An acidic protein surface interspersed with aromatic rings and exposed backbone poses an awkward chemical problem: a binder has to cover the greasy parts while making up for the water it strips from the polar ones. The target here is an SMI1/KNR4 family protein from Bacteroidota, the site is mostly loops, and the binder is a 71-residue helical minibinder.

Target sequence: MSVDFESIFQHVIPMEGFGRKWRFTEENYDMLPGQDLEQLKPLDQEAAEFLNDYISTAGLHHDVPFTKGFFKTTDHIRISDGNEKEIKKWLYQRGLPFDKPVFLSWDQTDAMIVPWNLVVKYFDSFYYGVSDDLTIMDQSLNWAVLFFHENQIYFGSNTDF

Starting binder: LRELLEFLRQYLFDFAHEETRKGRARNEEDLMRSIRRLLSQFLTPEQIERFIERYSVAQFIRRFFRKMKRR

All structures and binding changes below come from a computational model, and none is measured.

At the start, binder helix 1 lies against target Trp22, Tyr29 and the loop running from Tyr128 to Asp133. Helix 4 faces the target's Ile79 to Glu84 stretch and Asp124. Each step edits the parent, meaning the best design so far.

Step 1 is Y55R, and with it the predicted association with the target seems to deteriorate. In the parent, Tyr55 on helix 3 rests against target Val130 and His149. The variant has no reliable pose, so I can only infer that a flexible, charged side chain is a poor substitute for a ring on this patch. Tyr55 stays.

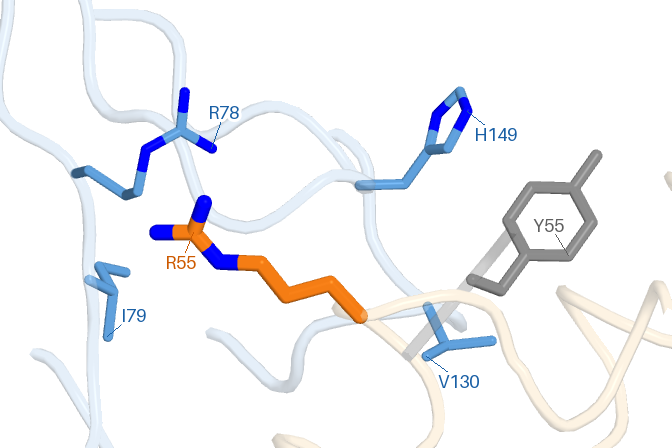
Y55R laid onto the parent's pose near target Val130 and His149, with the old side chain gray, the new one orange and target residues blue. Each close-up shows one of several predicted models, with close polar atoms joined by dashes; only those that persist from model to model count as bonds in the text.

Step 2 is R9V, and predicted binding is, tentatively, much reduced. Arg9 on helix 1 forms a salt bridge with target Asp133 and hydrogen bonds to His149 and the Val130 backbone, while its own backbone bonds to Ser131. The valine variant cannot be placed with confidence. A short hydrocarbon presumably replaces none of that side-chain polar chemistry, and the edit is dropped.

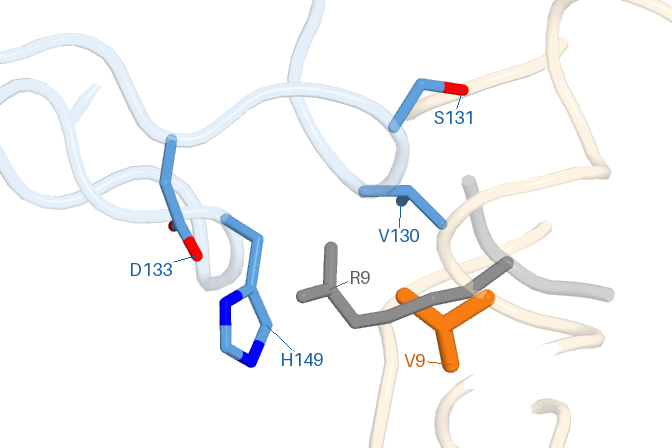
R9V beside target Val130, Ser131, Asp133 and His149.

Carrying Q10R in step 3, the binder is predicted to be stronger than the parent. Gln10 on helix 1 only grazes target Val130 and Ser131, whereas arginine reaches Asp133 to form a salt bridge. Binder Arg9 also settles against Val130, although Arg63 loses its hydrogen bond to the target's Ser80 backbone. The added charge pairing is a plausible reason for the gain, and Q10R becomes the parent.

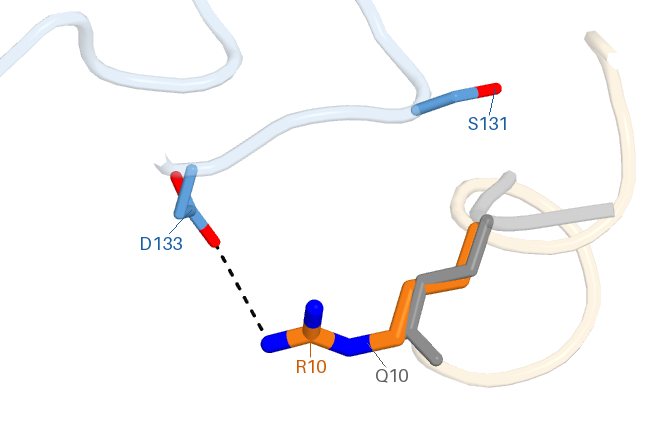
Q10R with target Ser131 and Asp133.

In step 4, the modelled affinity of the R9E variant comes out far behind the parent's. No trustworthy pose emerges. The edit puts a negative charge where binder Arg9 pairs with target Asp133 and donates a hydrogen bond to the Val130 backbone, so repulsion probably compounds the loss of those bonds. Arg9 is kept.

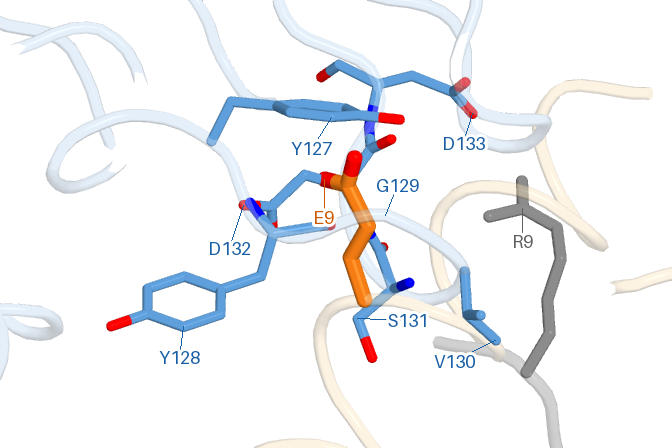
R9E laid onto the parent's pose, along the target loop from Tyr127 to Asp133.

Step 5, R71D, seems not to matter for predicted binding. The binder's C-terminal Arg71 only brushes target Glu27 and Asn28, and aspartate finds no lasting partner. Binder Arg9 also loses its packing against target Val130, at no evident cost. The tail is probably too loosely engaged for a charge reversal to register, and the parent is unchanged.

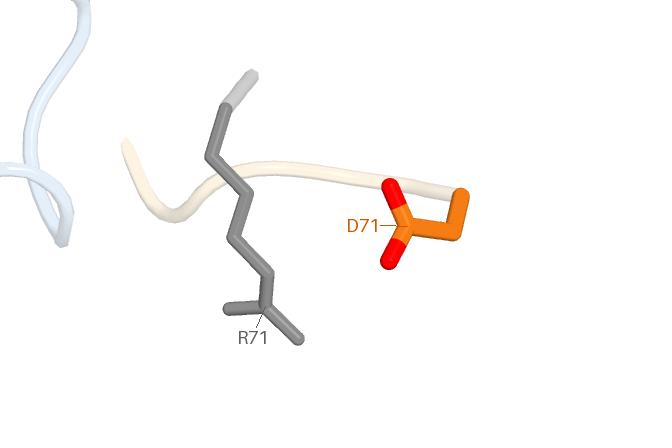
R71D with the old binder laid onto the new pose and no target residue near enough to draw.

With Q59T in step 6, the computed association seems to weaken. Gln59 on helix 4 hydrogen bonds to the backbone of target Ile79, while threonine loses that bond and hardly reaches Asp81. It is likely too short to engage this loop, and its branching near the backbone is also less suited to a helix. The edit is discarded.

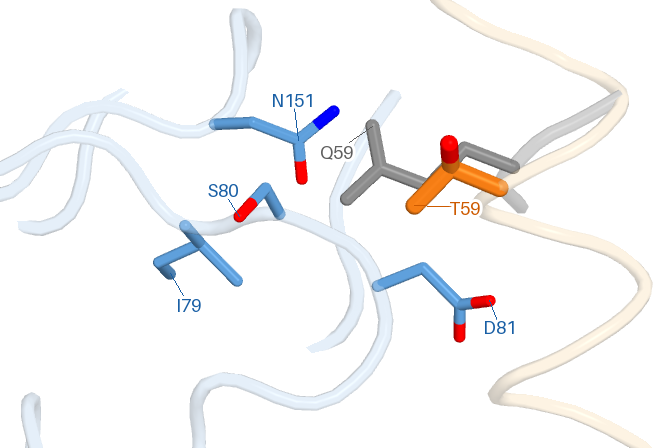
Q59T facing target Ile79, Ser80, Asp81 and Asn151.

After Q59L in step 7, predicted binding is tentatively improved. Leucine also gives up the bond to target Ile79, but it nestles against Ser80, Asp81 and Asn151. Binder His17, Arg62 and Arg63 gain packing against target Glu26, Asp81 and Ile79 respectively, while binder Phe13 loses touch with Trp22. My reading is that a snug nonpolar fit can outweigh a hydrogen bond, even against polar residues. The parent is now Q10R+Q59L.

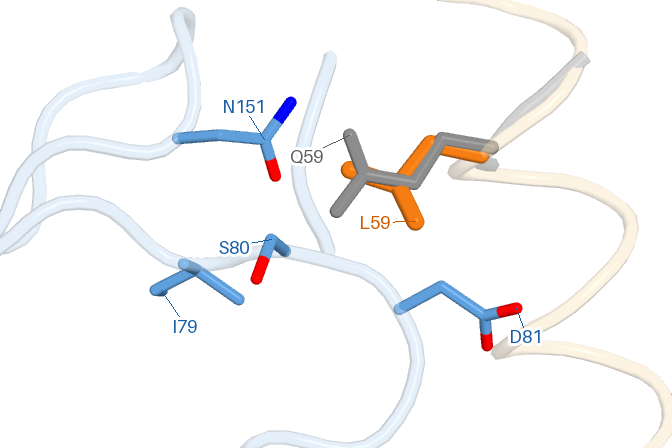
Q59L among target Ile79, Ser80, Asp81 and Asn151.

Carrying R54H in step 8, the design is expected to bind about as well as the parent. The salt bridge from Arg54 on helix 3 to target Glu150 becomes a histidine hydrogen bond to the same residue. Either polar partner appears adequate, and Arg54 remains.

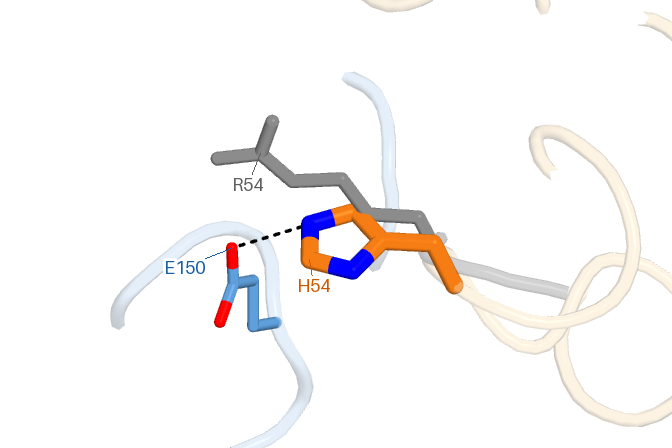
R54H next to target Glu150.

In step 9, the predicted affinity of R9L falls far behind the parent's, and the model settles on no dependable pose. Leucine could in principle imitate the way Arg9 lies against target Val130 and His149. Its side chain cannot donate hydrogen bonds or pair with Asp133, however, which suggests that nonpolar bulk is insufficient here. The parent stands.

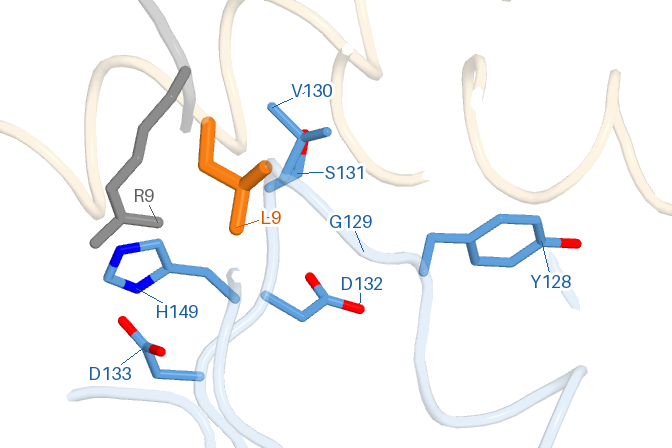
R9L laid onto the parent's pose near target Val130, Ser131, Asp133 and His149.

Step 10, R9K, seems to hurt predicted binding badly. Lysine keeps the packing against target Val130 and His149, the hydrogen bond to His149 and the bond from its own backbone to Ser131. What disappears is the Asp133 salt bridge and the hydrogen bond to the Val130 backbone. Positive charge alone apparently falls short, perhaps because arginine's broad guanidinium group spans partners that an amine cannot reach together. Lysine is not adopted.

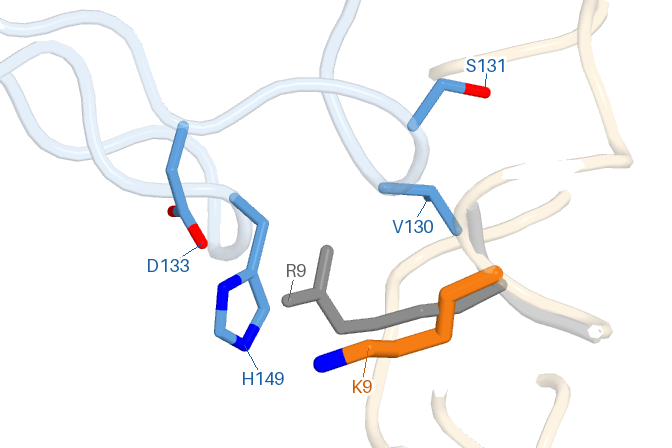
R9K with target Val130, Ser131, Asp133 and His149.

With R9F in step 11, the modelled association seems to deteriorate sharply, and the pose is uncertain. Phenylalanine is flat like a guanidinium group, but has no charge for target Asp133 and no donor for the Val130 backbone. This fits a need for arginine's combination of reach, charge and bonding geometry, and Arg9 stays.

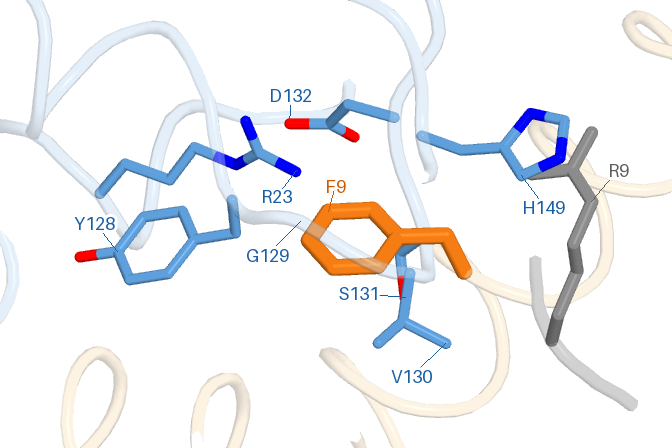
R9F laid onto the parent's pose near target Arg23, Tyr128, Val130 and His149.

After L59N in step 12, computed binding looks greatly reduced. Asparagine is close to leucine in size, yet it holds no stable contact where Leu59 rests on target Ser80, Asp81 and Asn151. Among other shifts, binder Arg63 trades target Glu84 for Asp81 and the Ile79 backbone, and binder Leu12 comes off Val130. The short amide may prefer water to this surface. Leu59 is retained.

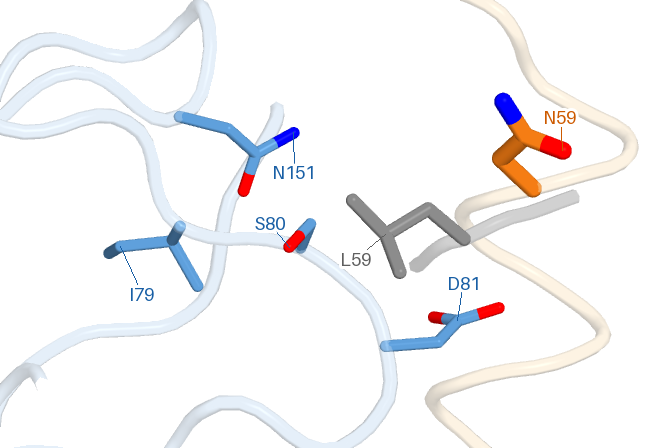
L59N opposite target Ile79, Ser80, Asp81 and Asn151.

Carrying E18P in step 13, the binder is predicted to be far weaker than the parent. Glu18 has no persistent target contact, while proline touches target Trp22 and Tyr29. Further along helix 1, though, Arg9 loses its hydrogen bond to target His149 and rearranges around Ser131, and Phe13 leaves target Arg23. Proline lacks the backbone NH that a helix needs, so distortion probably costs more than the new packing repays. The edit is dropped.

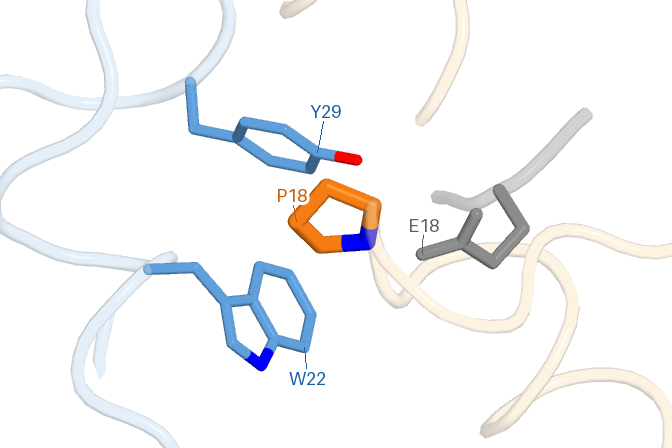
E18P beside target Trp22 and Tyr29.

In step 14, the predicted affinity of F13A comes out far ahead of the parent's. Phe13 on helix 1 contacts target Arg23, Tyr29 and Tyr128, whereas alanine keeps only Tyr128 and the bond from its backbone to Ser131. Elsewhere, binder Asp14 gains a hydrogen bond to target Trp22, Phe64 packs against that same ring, and Arg63 pairs with target Asp124. The contacts from binder Lys67 to Ser125 and from Met68 to Asn28 are lost.

The likeliest explanation is that the phenyl ring crowds this aromatic patch, and a methyl group lets its neighbors seat better. The parent becomes Q10R+F13A+Q59L.

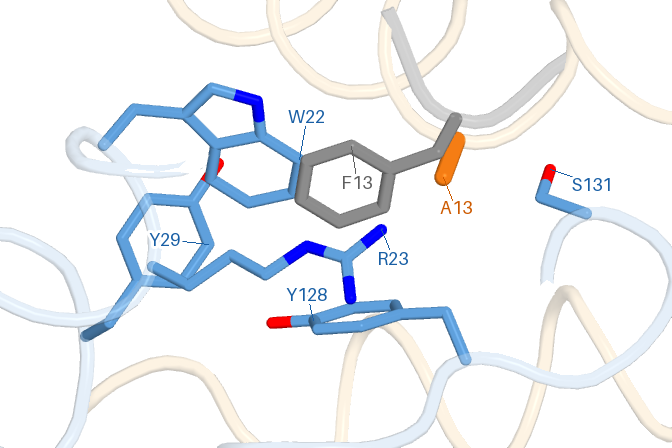
F13A amid target Trp22, Arg23, Tyr29, Tyr128 and Ser131.

Step 15, R10T, seems to make little difference to predicted binding. Arg10's salt bridge to target Asp133 and its backbone bond to Ser131 give way to glancing contact with Val130 and Ser131. Given step 3, the contacts do not explain this tolerance, though the bridge may matter less with Ala13 and Leu59 present. Arg10 is carried forward.

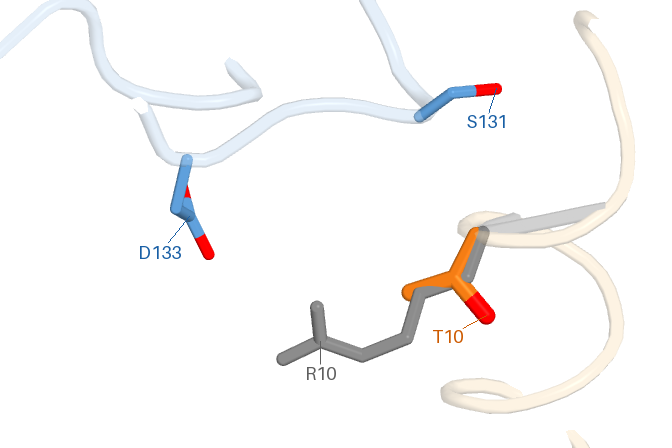
R10T near target Ser131 and Asp133.

With F64W in step 16, the modelled association seems to hold. Either ring on helix 4 lies against target Trp22, Tyr29 and Tyr128, so the larger one apparently adds little. Binder His17 switches its hydrogen bond from target Tyr29 to Glu26, Arg70 replaces Arg63 as a partner for target Asp124, and Arg66 loses target Glu84. Phe64 stays.

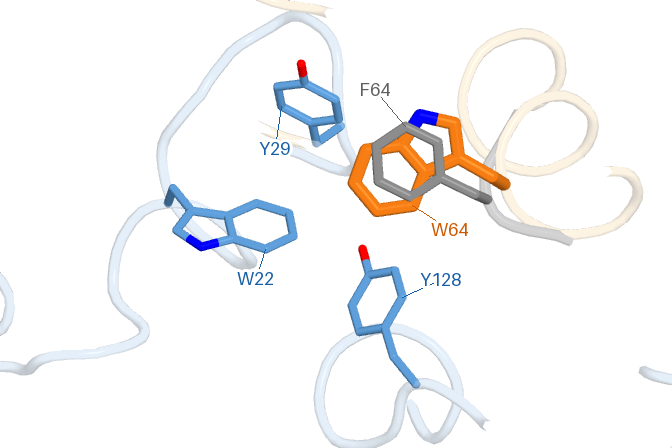
F64W against target Trp22, Tyr29 and Tyr128.

After H17Y in step 17, predicted binding is tentatively unchanged. Both rings on helix 1 cover target Trp22, Glu26 and Tyr29, but tyrosine hydrogen bonds to Glu26 instead of Tyr29. Binder Thr20 and the Arg21 backbone pick up Tyr29, while helix 4 loses some polar contacts and gains a bridge from Arg70 to target Asp124. These exchanges appear to cancel, and His17 is kept.

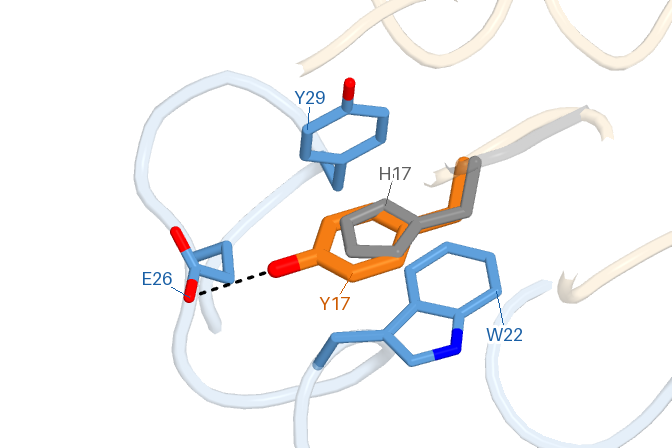
H17Y with target Trp22, Glu26 and Tyr29.

The best design of the series is Q10R+F13A+Q59L, which has a confidently modelled interface and is predicted to bind far better than the start.

Final binder: LRELLEFLRRYLADFAHEETRKGRARNEEDLMRSIRRLLSQFLTPEQIERFIERYSVALFIRRFFRKMKRR

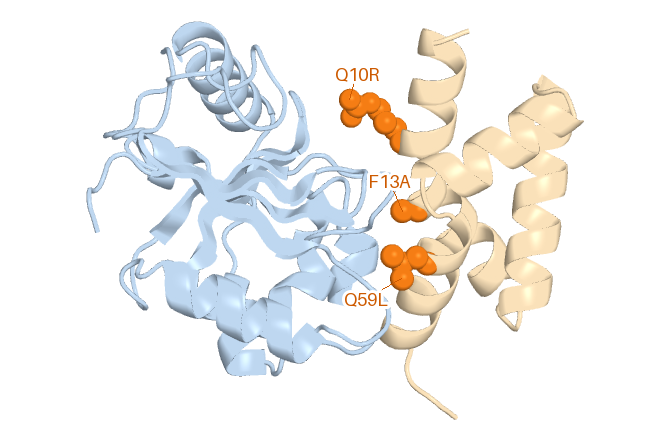
The whole final complex, with the target pale blue, the binder pale orange and the side chains of Q10R+F13A+Q59L as orange spheres.

For this target, the predictions favor arginine at binder position 9, where it ties together target Asp133, His149 and the Val130 backbone. They also favor a small side chain at 13, leucine at 59 against target Ser80 and Asp81, and tyrosine over arginine at 55. Rings at binder positions 17 and 64 cover target Trp22 and Tyr29, with some freedom in which ring is used. Arginine at 10 helps in one background but looks replaceable in another, and positions 54 and 71 tolerate the edits tried. Binder Arg62, Arg63, Arg66 and Lys67 complement target Asp81, Glu84 and Asp124, although no step tests them directly.

The predictions argue against replacing Arg9, even with lysine, and against a bulky ring at 13, a short polar side chain at 59 or proline at 18 in helix 1.